# An antibody Fv against a DUF2188 domain

The surface this antibody covers consists of a helix rich in aspartate and arginine, a neighbouring strand, and a loop at the end of the chain. It belongs to a DUF2188 domain-containing protein from Candidatus Peregrinibacteria. The structures and binding effects described here may be plausible, but all are computed and none is measured.

The target sequence: MWFKCTPQRFVSHRKHDDKWIVKLAGAQRAAAVTEKKVDAVDIGRDIARRNKEELVIKDMKGRIQQKDSYGHDPRNISG

The starting Fv: VH: EVQLVESGGGLIQPGGSLRLSCVVSGFTSGLLPMSWIRQAPGKGLEWVSVIFRDGDTDYADSVKGRFTISRDSSQNTLYLQMNSLRAEDTAVYYCARGFFGPSAWGQGTLVTVSS VL: DIQMTQSPSPLSASVGDRVTITCQASQDIGYYLNWYQQKPGKAPKLLIHDTNTLEAGVPSRFSGSGSGTDFTFTISSLQPEDIATYYCQQYKNLPFTFGGGTKVEIK

Here is the predicted structure of the unmutated complex.
Amino acid sequence: MWFKCTPQRFVSHRKHDDKWIVKLAGAQRAAAVTEKKVDAVDIGRDIARRNKEELVIKDMKGRIQQKDSYGHDPRNISG
Amino acid sequence: EVQLVESGGGLIQPGGSLRLSCVVSGFTSGLLPMSWIRQAPGKGLEWVSVIFRDGDTDYADSVKGRFTISRDSSQNTLYLQMNSLRAEDTAVYYCARGFFGPSAWGQGTLVTVSS
Amino acid sequence: DIQMTQSPSPLSASVGDRVTITCQASQDIGYYLNWYQQKPGKAPKLLIHDTNTLEAGVPSRFSGSGSGTDFTFTISSLQPEDIATYYCQQYKNLPFTFGGGTKVEIK
Repeated sequence: MWFKCTPQRFVSHRKHDDKWIVKLAGAQRAAAVTEKKVDAVDIGRDIARRNKEELVIKDMKGRIQQKDSYGHDPRNISG
Repeated sequence: EVQLVESGGGLIQPGGSLRLSCVVSGFTSGLLPMSWIRQAPGKGLEWVSVIFRDGDTDYADSVKGRFTISRDSSQNTLYLQMNSLRAEDTAVYYCARGFFGPSAWGQGTLVTVSS
Repeated sequence: DIQMTQSPSPLSASVGDRVTITCQASQDIGYYLNWYQQKPGKAPKLLIHDTNTLEAGVPSRFSGSGSGTDFTFTISSLQPEDIATYYCQQYKNLPFTFGGGTKVEIK
């Protein structure tokens, strides 16, 4: 549990329609739904960079593939 | 399937102005960053400008103060207003979906700046 | 700015050959690198994002590897439809920059 932690923005695969979802942890609604993973990652990275979040990218099986932190420098794209 | 179609290119004298348009069609959920990328004849690719999901913008140093990126309220059309054009702005201008990894590109529109 | 240097350019090969293109960054870019294919008269097409992740529909003969400053793009068995110019692109720091391109030709 994070107590002064960076909010997490997830990029994950939705199996029933084979789409990619961009969603803040705990939100009820996705910020975006895309057909291609690369587009979801691009959107998620934009949002995470602007909102100083951690971008968490999952693979087709829901495993964490990549985390990028943007908590302190919006020009620094790396985690 | 996303399609992007640029228009507005042409022959213009140095110091002139042109506005490029990019019409985006196909299914998309949410606002994507959108980019302009150019390619001088026989040369490589150069990023020109981006508009982000929240409407914030950024520009290559070579075009700052002369070019303005924008999009309409429907988010279906991207624009590049190009003022004070110079010979070195001669290029094919592509619009592209995305910024960190542009994933879909239009066919390009040629801008030629010559006397 | 981060300079991206590609080699070789140009590159001639026969159908069926293994083709290797390198891309070197002037500073550490981690894995934040994409590869594009541009056929003559056409727009670039994203083939590989994040160093080694193939786009959907991209044939498995294409692959990417590397990290940090040294990256490799490979076509395992060159096909006639692979004649194109290939570009790497970094997205670690603004401005995002492309390599100078590698034109792949058939002998």

Numbering runs sequentially along each chain, not by an antibody scheme. Binder residues carry VH or VL, and residues without a chain label belong to the target. Each variant is compared with the parent sequence, the best design so far.

## The strand and the start of the helix

VL Tyr31 lies against Gln66 on the target's strand and hydrogen-bonds to it and to Asp68. Would you expect VL Tyr31Phe to loosen the binder's hold? No, the predicted hold is about the same, and the parent stays. Phenylalanine, lacking the hydroxyl, loses the hydrogen bonds and only grazes Gln66. Exposed polar groups can bond to water instead, which may explain why the loss costs so little.

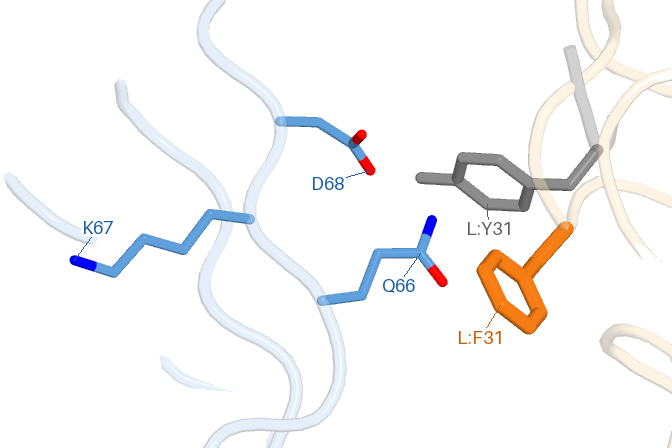
VL Tyr31Phe beside Gln66, Lys67 and Asp68, with the old side chain gray, the new one orange and the target's residues blue. The close-ups each come from a single predicted structure, whose polar contacts are dashed; some don't hold up in repeat predictions, and the text doesn't count them.

VH Arg97, in CDR-H3, forms a salt bridge with Asp39 near the start of the helix. Is VH Arg97Val predicted to bind more strongly? No, it appears to bind far more weakly and is dropped. No reliable pose emerges. Valine is short and uncharged, so the loss of the salt bridge is a likely cause.

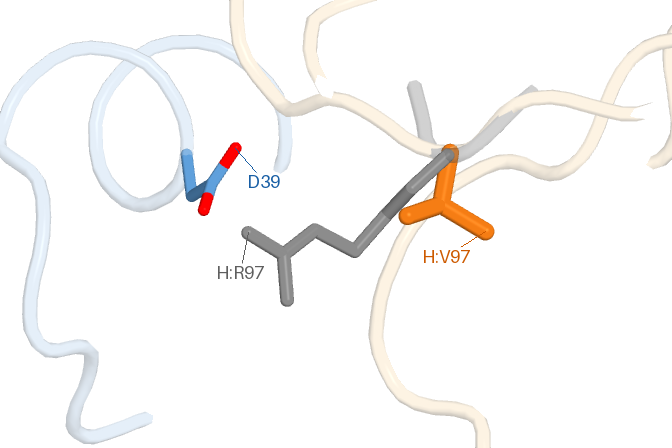
VH Arg97Val near Asp39, with the variant laid onto the earlier design's pose.

VH Ser29, in CDR-H1, only brushes Val33 and Thr34. Is a colleague right to suspect that VH Ser29Tyr binds more poorly? No, predicted binding is comparable, and the parent stands. The tyrosine finds no lasting partner on the target, suggesting that this position is too peripheral for extra bulk to matter.

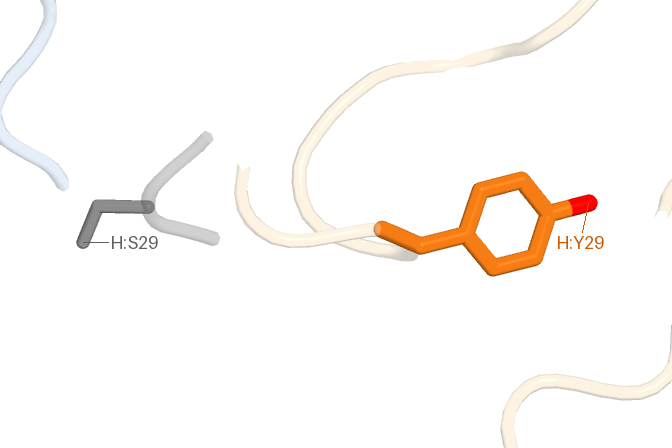
VH Ser29Tyr, with the old binder laid onto the new pose and no target residue close enough to draw.

## The middle of the helix and the terminal loop

VH Phe52, in CDR-H2, rests against Asp46. Does VH Phe52Asn favour or disfavour binding? In the prediction it does neither, so phenylalanine stays. Asparagine hydrogen-bonds to Asp46, while VH Leu32 loses contact with Asp39. The polar bond seems roughly to repay the lost packing.

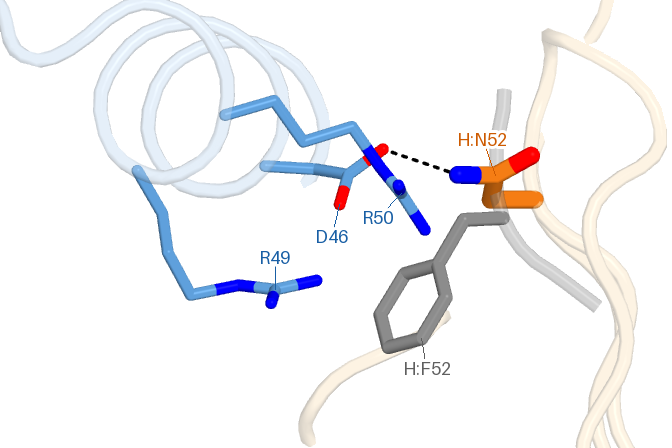
VH Phe52Asn with Asp46, Arg49 and Arg50.

VH Phe99 and VH Phe100 both hydrogen-bond to Asp42 through their backbones. VH Phe100 also lies against Asp42, Arg45, Asp46 and Ile77, and VL Lys92 touches Ser78. Might VH Phe99Arg + VH Phe100Asp + VL Lys92Leu make a weaker binder? Yes, a far weaker one by prediction, and it is discarded. The complex has no dependable pose. Replacing a ring with a carboxylate beside Asp42 and Asp46 could be costly, but the blame cannot be assigned to one mutation.

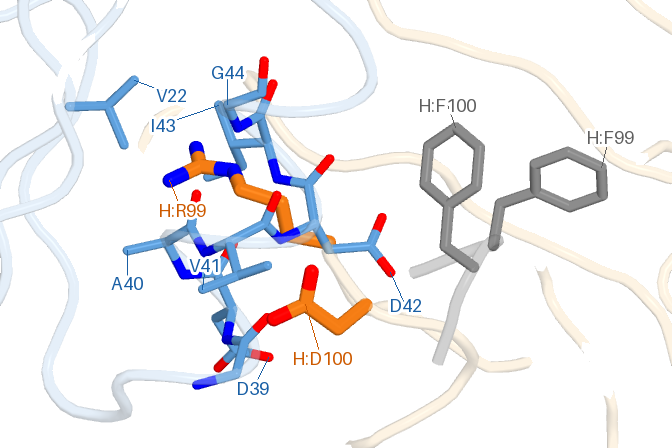
VH Phe99Arg and VH Phe100Asp laid onto the earlier design's pose, with Val22 and the stretch from Val38 to Gly44.

VL Leu94, in CDR-L3, just reaches Arg75 in the terminal loop. Would you expect VL Leu94Val to loosen the hold? Yes, the modelled hold loosens, and leucine stays. The variant's placement is uncertain, and so faint an original contact does not explain the result.

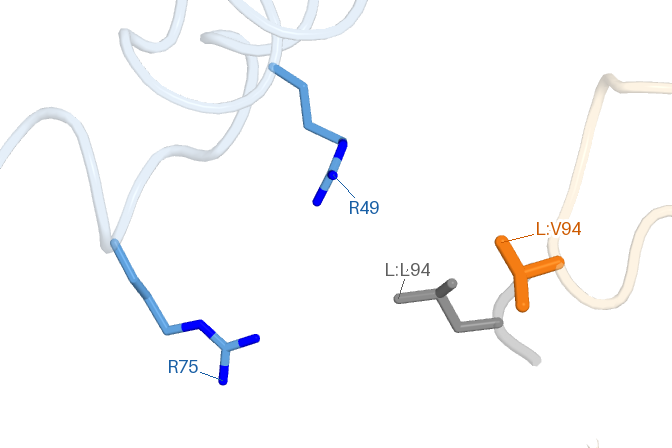
VL Leu94Val near Arg49 and Arg75.

Return to VH Phe52, resting on Asp46. Is VH Phe52Tyr predicted to bind more strongly? Yes, it appears to, and it becomes the parent sequence. The ring still meets Asp46, while VH Leu31 and VH Arg53 gain contact with Ile43. Not every shift looks helpful: VH Arg97 approaches the like-charged Lys36, and VL Tyr32 leaves Ser78. Tyrosine may suit this charged patch by offering both a ring and a polar group, where phenylalanine and asparagine each offer one, although no new hydrogen bond appears.

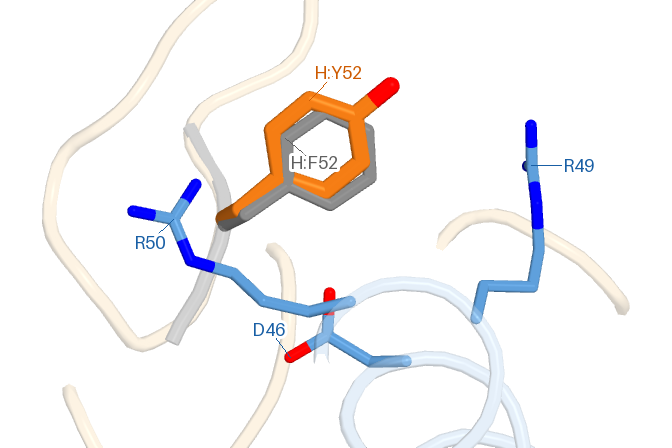
VH Phe52Tyr with Asp46, Arg49 and Arg50.

## Around Asp39 and Asp42

VH Phe99 holds Asp42 through its backbone, which a new side chain could in principle leave intact. Is it true that VH Phe99Lys binds more poorly? Yes, far more poorly in the prediction, and it is set aside. No trustworthy pose remains. The ring may support the shape of CDR-H3, or a positive charge may sit badly near Lys36 and Lys37. Either reading also fits the earlier variant containing arginine here.

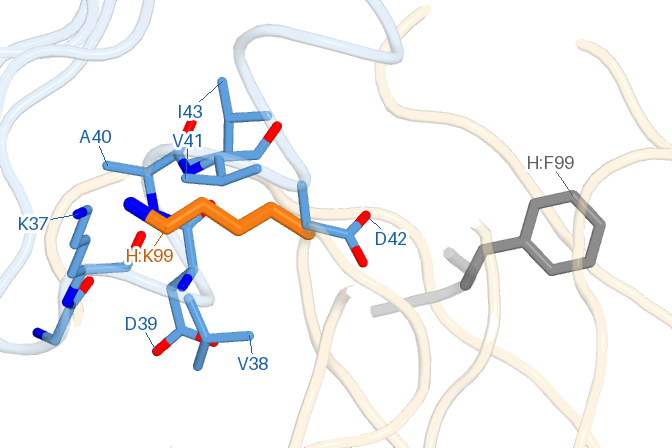
VH Phe99Lys laid onto the earlier design's pose, with the stretch from Lys36 to Ile43.

VH Leu32 lies against Asp39 and Ile43, VH Arg97 pairs with Asp39, and VL Tyr31 touches Gln66 and bonds to Asp68. Does VH Leu32Asp + VH Arg97Lys + VL Tyr31Phe favour or disfavour binding? It strongly disfavours predicted binding and is not kept. The Fv has no clear placement. Since the VL mutation was tolerated alone, suspicion falls on the VH pair: aspartate would bring like charge toward Asp39, and lysine may not reproduce arginine's geometry.

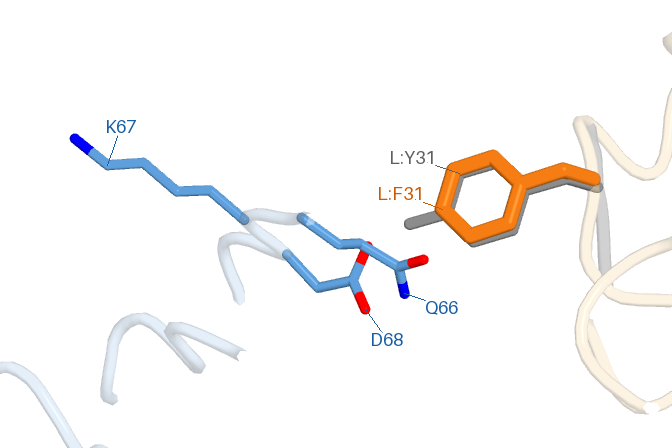
VL Tyr31Phe laid onto the earlier design's pose, with Gln66, Lys67 and Asp68.

In the current parent, VH Phe100 spans Asp42, Arg45, Asp46 and Arg49, with its backbone bonded to Asp42. Might VH Phe100Trp make a weaker binder? No, a stronger one is predicted, and this is the new parent. Tryptophan keeps those contacts, and VH Arg97 no longer sits close to Lys36. The broader ring probably covers more of this helix face, where arginine side chains can lie favourably against an aromatic surface.

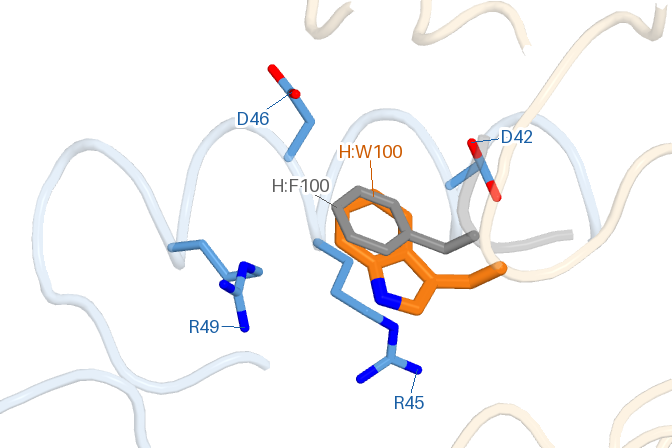
VH Phe100Trp with Asp42, Arg45, Asp46 and Arg49.

VH Ser103 hydrogen-bonds to Asp39. Would you expect VH Ser103Tyr to loosen the hold? Yes, the computed hold loosens greatly, so serine remains. The variant settles into no convincing pose. Both residues have a hydroxyl, but tyrosine carries it much farther out, on a ring that probably does not fit here.

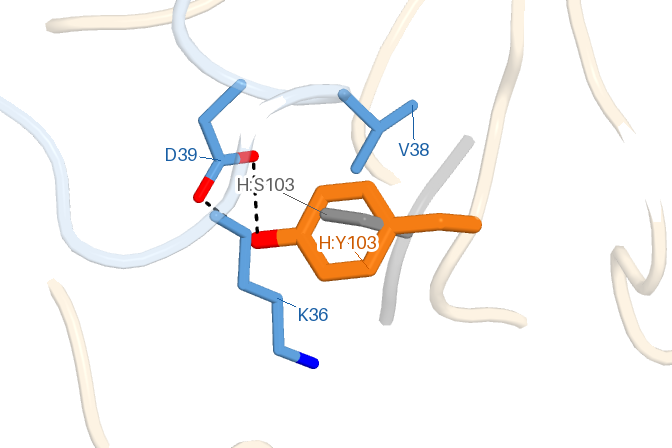
VH Ser103Tyr near Lys36, Val38 and Asp39.

## The arginine face and the neighbouring strand

VH Trp100 covers the helix from Asp42 to Arg49, VL Tyr32 rests on and bonds to Asp68, and VL Tyr91 grazes Arg45. Is VH Trp100Val + VL Tyr32Ser + VL Tyr91Ala predicted to bind more strongly? No, it appears far weaker and is dropped. The valine keeps the backbone bond to Asp42 but packs only against Arg45. The serine loses the bond to Asp68, the alanine gains a backbone bond to Arg49, and CDR-H1 and CDR-H2 shed some helix contacts. Removing these rings together probably leaves the interface underfilled, though their separate shares are unknown.

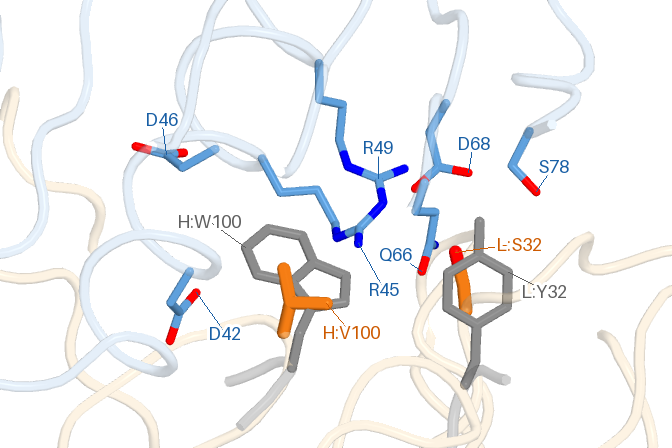
VH Trp100Val and VL Tyr32Ser with Asp42, Arg45, Asp46, Arg49, Gln66, Asp68 and Ser78.

VH Asp54 touches Arg50 and forms a salt bridge with it. Is a colleague right that VH Asp54Ala binds more poorly? No, it is predicted to bind more strongly and becomes the parent. Alanine still touches Arg50, without the salt bridge. The contacts alone do not explain the gain. Perhaps VH Asp56 already satisfies Arg50, making another carboxylate cost more in lost hydration than it returns.

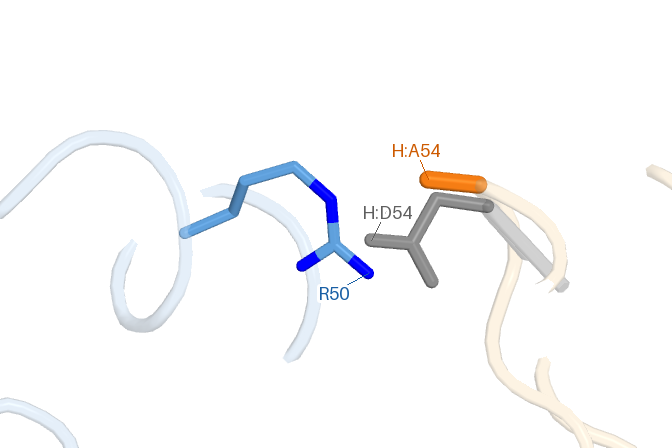
VH Asp54Ala beside Arg50.

VH Gly98 barely reaches Asp42, VL Tyr31 rests on Gln66, and VL Tyr32 bonds to Asp68 while touching it and Ile77. Does VH Gly98Leu + VL Tyr31Phe + VL Tyr32Phe favour or disfavour binding? It heavily disfavours modelled binding, and the parent stands. No pose is credible. Leucine may crowd CDR-H3 where glycine leaves room, and phenylalanine cannot keep the bond to Asp68, but these effects are not separated.

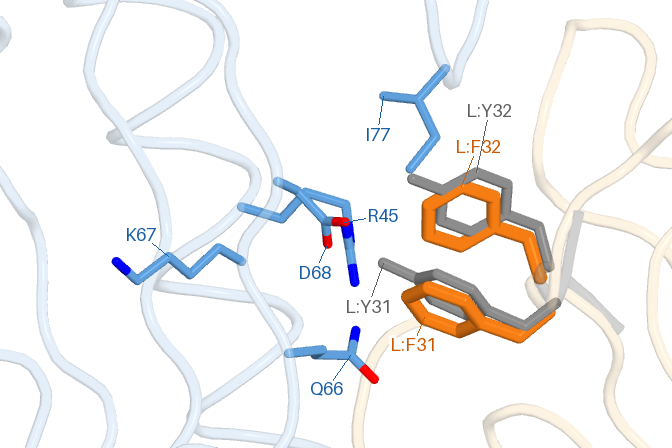
VL Tyr31Phe and VL Tyr32Phe laid onto the earlier design's pose, with Arg45, Gln66, Lys67, Asp68 and Ile77.

VH Leu32 meets Asp39 and Ile43, the backbone of VH Gly101 bonds to Asp42, and VL Tyr91 skims Arg45 and Ile77. Might VH Leu32Phe + VH Gly101Ser + VL Tyr91His make a weaker binder? No, the prediction is a stronger one, and all three are kept. Phenylalanine and serine preserve their predecessors' contacts, and histidine makes a backbone hydrogen bond with Ser78. VL Asp50 gains a salt bridge to Arg45 and a hydrogen bond to Gln66, while VH Arg53 loses a salt bridge to Asp46. The light chain may be seated better, but no single mutation can take the credit.

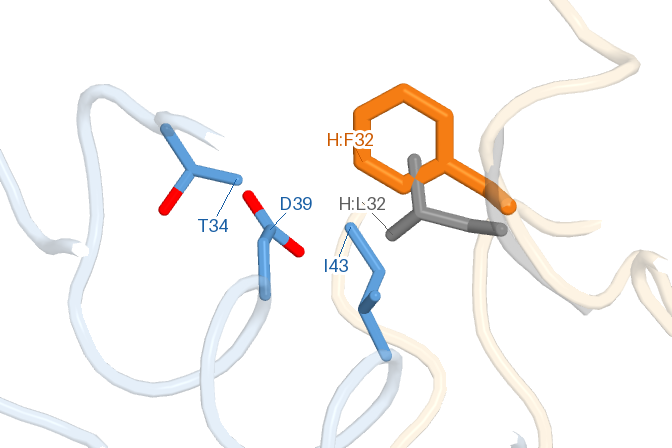
VH Leu32Phe with Thr34, Asp39 and Ile43.

## The whole interface

This last variant is the best overall, with a confidently modelled interface and far stronger predicted binding than the start. It carries VH Leu32Phe + VH Phe52Tyr + VH Asp54Ala + VH Phe100Trp + VH Gly101Ser + VL Tyr91His.

Its sequence: VH: EVQLVESGGGLIQPGGSLRLSCVVSGFTSGLFPMSWIRQAPGKGLEWVSVIYRAGDTDYADSVKGRFTISRDSSQNTLYLQMNSLRAEDTAVYYCARGFWSPSAWGQGTLVTVSS VL: DIQMTQSPSPLSASVGDRVTITCQASQDIGYYLNWYQQKPGKAPKLLIHDTNTLEAGVPSRFSGSGSGTDFTFTISSLQPEDIATYYCQQHKNLPFTFGGGTKVEIK

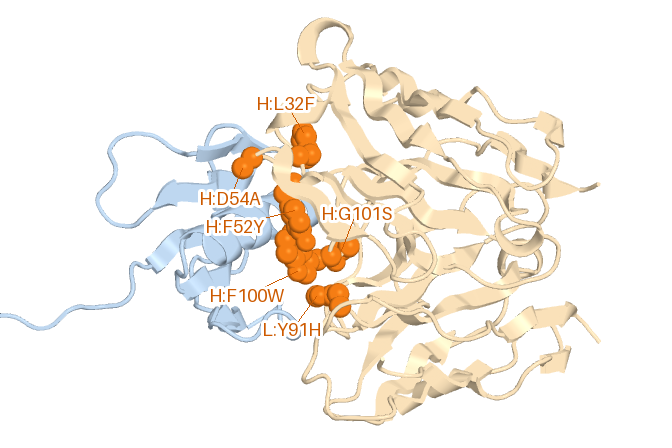
The final complex, with the target pale blue, the binder pale orange and the side chains that differ from the start as orange spheres.

What does this target want? The predictions favour a CDR-H3 that grips the helix's aspartates: VH Arg97 and the small hydroxyl of VH Ser103 at Asp39, and the backbone of VH 99 to 101 at Asp42. They favour aromatic side chains along the helix, with phenylalanine retained at VH 99, tryptophan at VH 100 and tyrosine at VH 52. At Arg50, they prefer alanine at VH 54, with VH Asp56 supplying the charge.

They also favour keeping VL Leu94 by the terminal loop. With less certainty, since these positions change only in combination, they support a hydrophobic residue at VH 32 over Ile43, glycine at VH 98, VL Tyr32 at Asp68 and VL His91 at Ser78. VH 29 and VL 31 appear more forgiving. The predictions argue against removing the charge at VH 97, adding positive charge at VH 99, putting bulk at VH 103, or stripping several rings from the interface at once.